# Fitting a minibinder to a Fusarium LAGLIDADG endonuclease

The starting design, a 68-residue minibinder, lays its first helix across the strands of a LAGLIDADG endonuclease from Fusarium. Nothing here is measured: every structure and every effect on binding is a model's prediction.

Target: MTDFWQARVYDQRNLKGSHEDVHGYKCGNVGSSKFKVNSIHLRSKTFCYLYQKKDCKGSRIYVSRDVNDLHLDTVNSVLCVNNPN

Starting binder: SSSEIRALAEALYDLAVREKRKATGSSGSVRVSVRELRDFLRRVFPENGVSPDEAQAVIDYVRRAAAQ

Predicted structure:
Amino acid sequence: MTDFWQARVYDQRNLKGSHEDVHGYKCGNVGSSKFKVNSIHLRSKTFCYLYQKKDCKGSRIYVSRDVNDLHLDTVNSVLCVNNPN
Amino acid sequence: SSSEIRALAEALYDLAVREKRKATGSSGSVRVSVRELRDFLRRVFPENGVSPDEAQAVIDYVRRAAAQ
Repeated sequence: MTDFWQARVYDQRNLKGSHEDVHGYKCGNVGSSKFKVNSIHLRSKTFCYLYQKKDCKGSRIYVSRDVNDLHLDTVNSVLCVNNPN
Repeated sequence: SSSEIRALAEALYDLAVREKRKATGSSGSVRVSVRELRDFLRRVFPENGVSPDEAQAVIDYVRRAAAQ
């Protein structure tokens, strides 16, 4: 099994600032008091769910393309999958 | 691990629903049977690098959820 990043979450708008990589096809906790998720870059054919709470709990949104300004109060976990169609 | 499988299963089920809605042109509610989900997962698991054990755990989770 190849383990490489599927998406990157950024603490500034427009895919800028610090980033955290989302790996594999499993829930990854992101963010902290010093890292608020504000944008996300997805690899080709990648789809992600951004969750309000850690461990992929709480409200979620679906993203299927890069988002330069998420406008979310909190994102604490991300799950990404690849769908070749 | 159990929480991880739940989240993966829910995400993959939602993705299967989105694909079925797109393929059928439906604007209403769409349900995916266990058989349809299994067929969908067979197509996406090789592309996602998911192990056979993980794939089976996703299927088992959905079967248990549907039985309740």

Along helix 1, binder A11, L12 and R18 meet target Y49, L79, V81 and Y62, while binder D14 hydrogen-bonds to target Y49. The end of helix 2 and the next loop rest against target Y25. Each variant mutates the best binder so far, called the incumbent.

## Helix 1 and the target's strands

Q: Binder A11 rests on target Y49 and L79. What does A to L at position 11 do?

A: The modelled interface improves greatly, and this variant becomes the incumbent. Leucine keeps those neighbours and reaches target Y62, C80 and V81, probably filling hydrophobic space that alanine leaves empty.

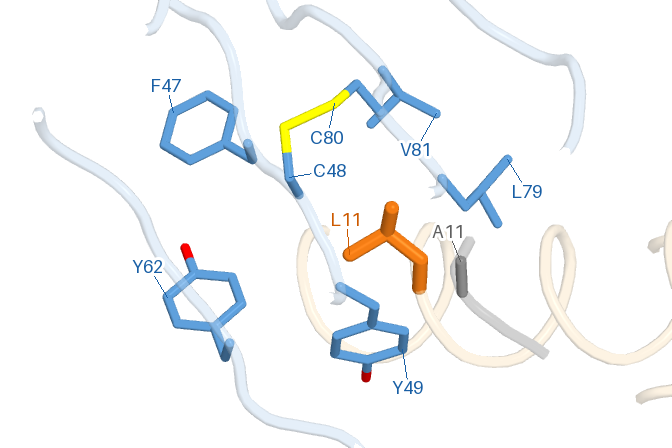
A to L at position 11, old side chain gray and new orange, with target residues including Y49, Y62 and V81 in blue. Only one of the repeated predictions is pictured each time, with dashes for its possible hydrogen bonds; the description keeps to bonds found in a majority of the models.

Q: Binder R18 lies against target Y62. What follows from R to T at position 18?

A: The modelled interface deteriorates. Threonine only grazes target Y62 and seems too short to cover the ring.

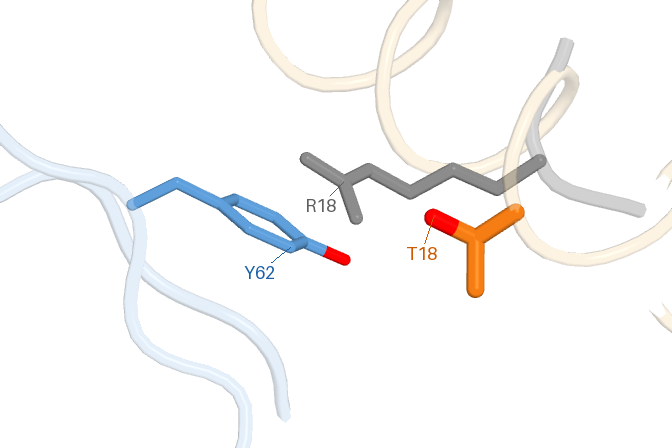
R to T at position 18, beside target Y62.

Q: Binder L11 sits among target Y49, Y62, L79, C80 and V81, and binder L12 also touches that valine. What about L to M at position 11 with L to Y at position 12?

A: The modelled interface deteriorates sharply. Methionine trades target Y62, L79 and C80 for F47 and C48, while tyrosine stays on target V81. Either mutation could be responsible.

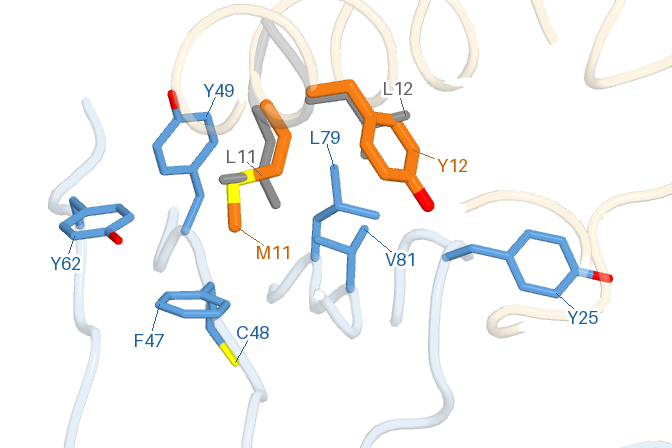
L to M at position 11 and L to Y at position 12, near target Y25, Y49 and V81.

## The target's tail and neighbouring strands

Q: On helix 2, binder R43 just brushes target N85. How does R to S at position 43 fare?

A: The modelled interface is about the same, so the incumbent stays. Serine hydrogen-bonds to target N85, but a bond at the chain's end may gain little over bonding to water.

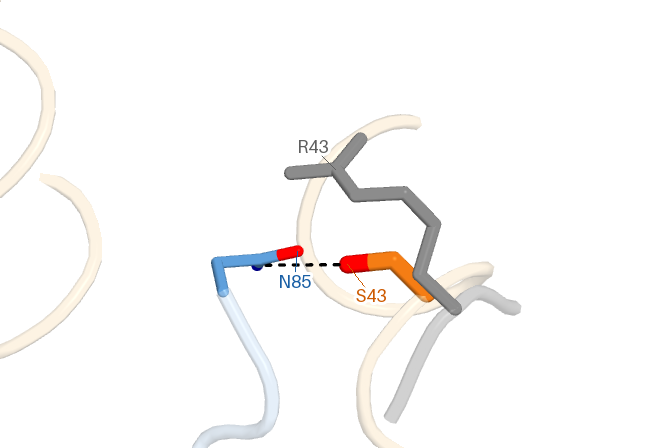
R to S at position 43, beside target N85.

Q: Binder L11 spans the patch from target Y49 and Y62 to V81. What happens with L to F at position 11?

A: The modelled interface deteriorates greatly. The ring keeps leucine's partners and adds target F47 and C48, yet binder S3, R6 and E10 lose hydrogen bonds to the target. Its bulk may be displacing the helix.

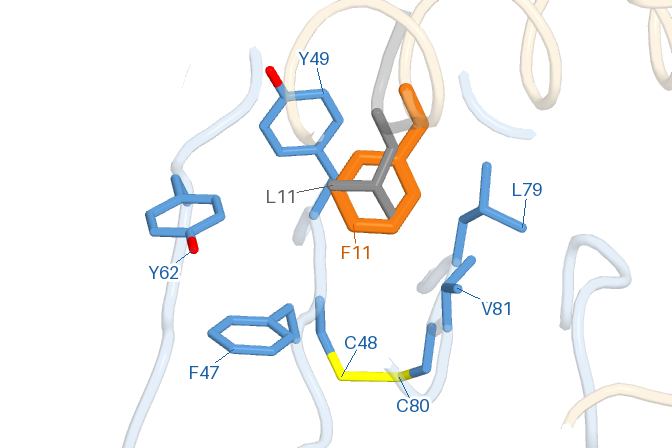
L to F at position 11, among target F47, Y49, Y62 and V81.

Q: Binder L12 leans on target V81. What comes of L to M at position 12?

A: The modelled interface improves, and the mutation is carried forward. Methionine still meets target V81, while binder E47 and N48 gain packing along target V81, N82 and P84. Its flexibility may help helix 2 settle.

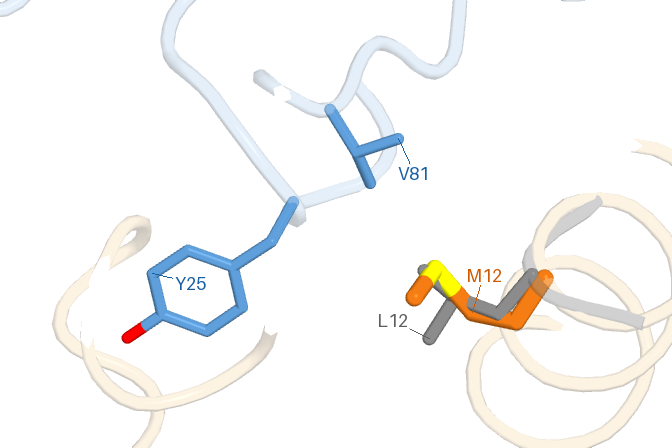
L to M at position 12, with target Y25 and V81.

## Around target Y25 and behind the contact face

Q: Binder V50, in a loop, touches target Y25. What does V to A at position 50 do?

A: The modelled interface deteriorates. Alanine touches the same ring, though presumably with less hydrophobic surface.

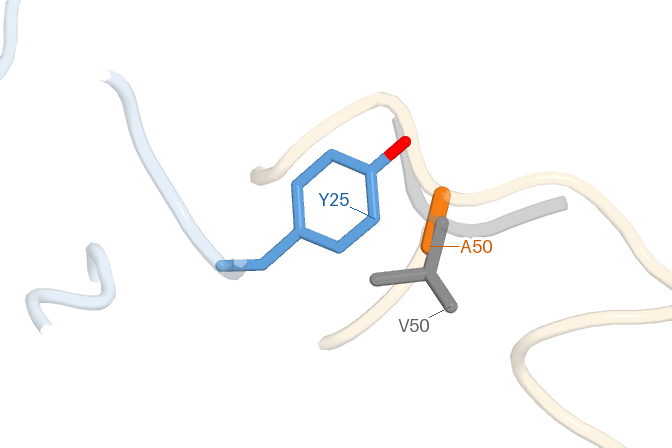
V to A at position 50, beside target Y25.

Q: Binder Y13 has no lasting contact with the target. What about Y to K at position 13?

A: The modelled interface deteriorates sharply. Lysine finds no partner either, and contacts with target D55, Y62 and N83 disappear elsewhere. The tyrosine may support the binder's own fold.

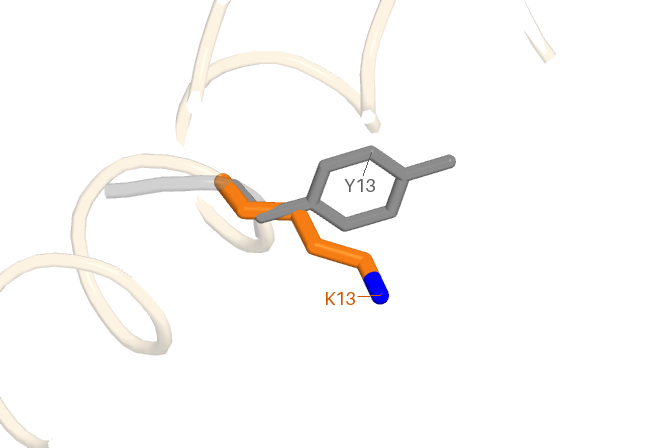
Y to K at position 13, with no target residue near enough to draw.

Q: Binder S26 has no regular target partner, while binder V50 meets target Y25. How does S to A at position 26 fare with V to A at position 50?

A: The modelled interface deteriorates, as with the position 50 mutation alone. The contacts are unchanged, and position 26 shows no clear effect of its own.

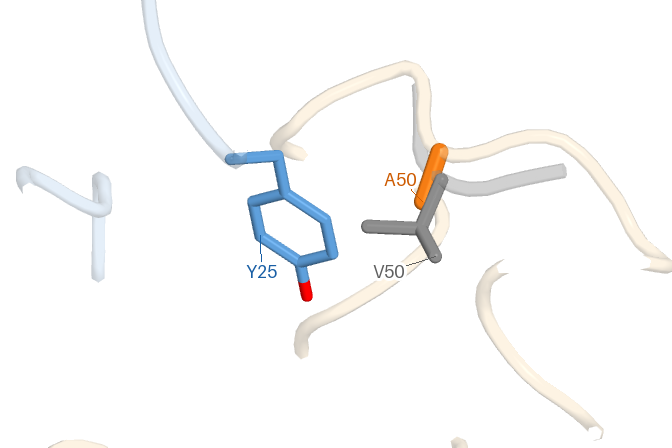
V to A at position 50 in this double variant, with target Y25.

Q: Binder Y13 lacks a steady target contact, and binder V50 rests on target Y25. What if Y to K at position 13 joins V to A at position 50?

A: The modelled interface deteriorates greatly. The binder cannot be placed reliably, so its contacts are unknown, but each mutation is also unfavorable alone.

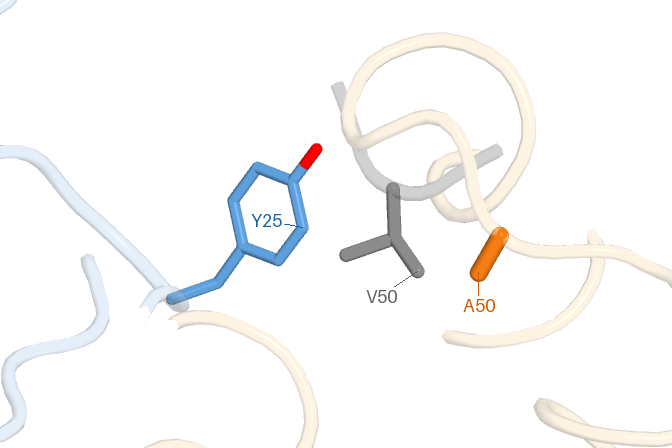
V to A at position 50 near target Y25, with the variant overlaid on the earlier design's pose.

Q: In this incumbent, binder F45 has no consistent target contact, and binder V50 touches target Y25. What about F to L at position 45 with V to A at position 50?

A: The modelled interface improves, and both mutations enter the incumbent. Leucine skims target Y25 and alanine stays against it. Binder A7 gains target Y51, and binder R18 moves from target Y62 to F47. Since the alanine alone is unfavorable, leucine appears to make the difference, perhaps by repacking the helices, though it is never tried alone.

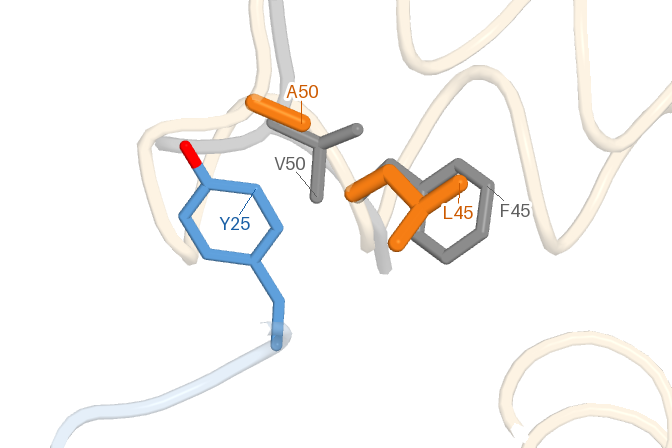
F to L at position 45 and V to A at position 50, with target Y25.

## The target's aromatic rings and their borders

Q: Binder D14 hydrogen-bonds to target Y49. What follows from D to M at position 14?

A: The modelled interface deteriorates steeply. Methionine lies against target F47 and Y62, but target Y49 loses its bonds to this position and to binder E10. The new packing apparently cannot replace them.

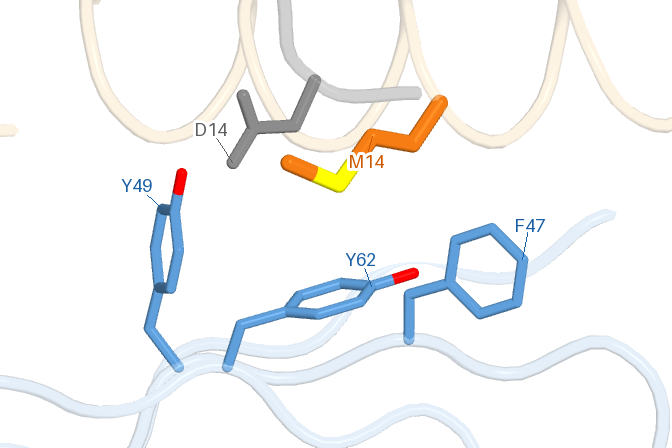
D to M at position 14, with target F47, Y49 and Y62.

Q: Binder L11 occupies the hydrophobic patch, and binder D14 bonds to target Y49. What about L to A at position 11 with D to H at position 14?

A: The modelled interface deteriorates by a wide margin. Histidine keeps the bond and touches target Y49 and Y62, while alanine gives up target Y62, L79 and C80. Leucine's earlier benefit makes its removal a likely cause, although histidine may contribute.

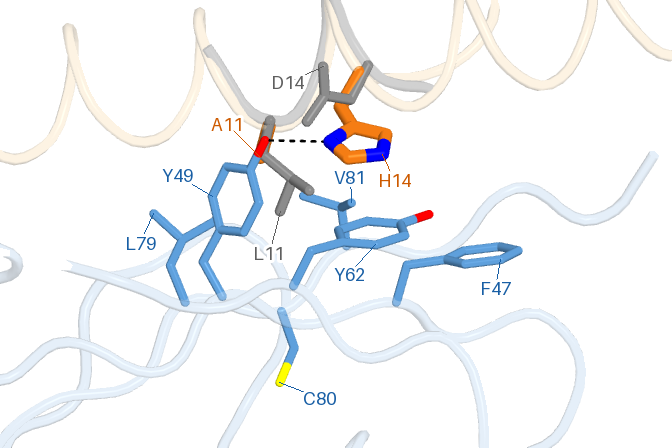
L to A at position 11 and D to H at position 14, near target Y49, Y62 and V81.

Q: Binder A50 sits against target Y25. What does A to F at position 50 do?

A: The modelled interface deteriorates greatly. Phenylalanine also meets target Y25, but helix 1 exchanges contacts with target Y51, F47 and N83 for packing on Y49 and Y62. The large ring may tilt the binder.

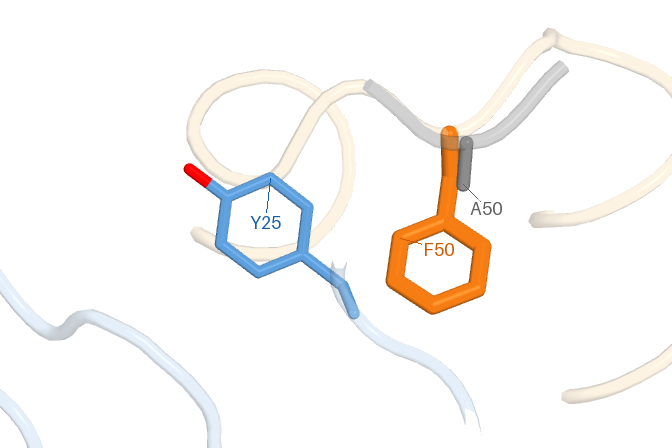
A to F at position 50, beside target Y25.

Q: Binder R6 bonds to the backbone of target C56, near the like-charged target R60, and binder R18 lies on target F47. How does R to F at position 6 fare with R to G at position 18?

A: With this pair, the modelled interface deteriorates. Neither new residue holds a target contact, and glycine may loosen the helix. Their shares cannot be separated.

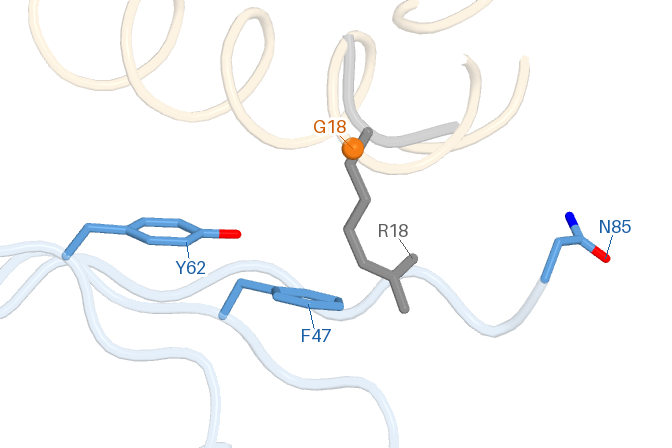
R to G at position 18, with target F47, Y62 and N85.

Q: Binder E10 forms a salt bridge with target R60 and a backbone hydrogen bond to target Y49. What happens with E to Y at position 10?

A: The modelled interface holds roughly steady, and the incumbent stays. Tyrosine keeps the backbone bond and rests on target Y49, which may offset the lost salt bridge.

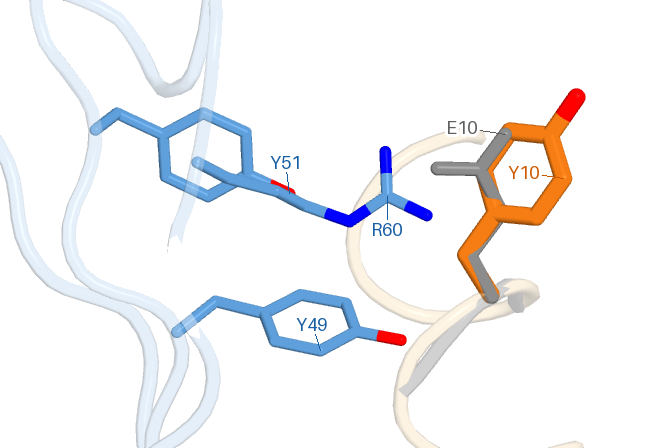
E to Y at position 10, with target Y49, Y51 and R60.

## The whole interface

The best design carries binder L11, M12, L45 and A50, and its confidently modelled interface improves greatly on the start.

Final binder: SSSEIRALAELMYDLAVREKRKATGSSGSVRVSVRELRDFLRRVLPENGASPDEAQAVIDYVRRAAAQ

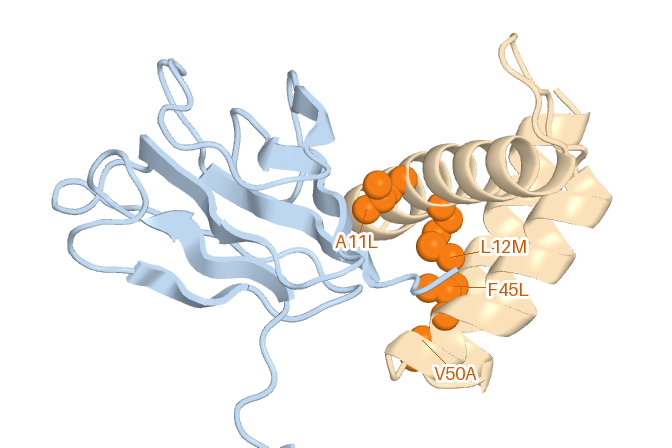
The final complex, target pale blue and binder pale orange, with side chains that differ from the start as orange spheres.

The predictions favor a helix across the target's strands, anchored by leucine at position 11, where alanine seems too small and phenylalanine too large. Around it they favor flexible methionine at 12 against target V81, hydrogen-bonding aspartate at 14 for target Y49, and a long arginine at 18 to reach the target's aromatic rings.

Near target Y25, they favor leucine at 45 paired with alanine at 50, while positions 10 and 43 tolerate the replacements tried. They argue against phenylalanine at 50, trading the hydrogen bond at 14 for hydrophobic packing, and replacing tyrosine at 13 with lysine, even though that position makes no steady contact with the target.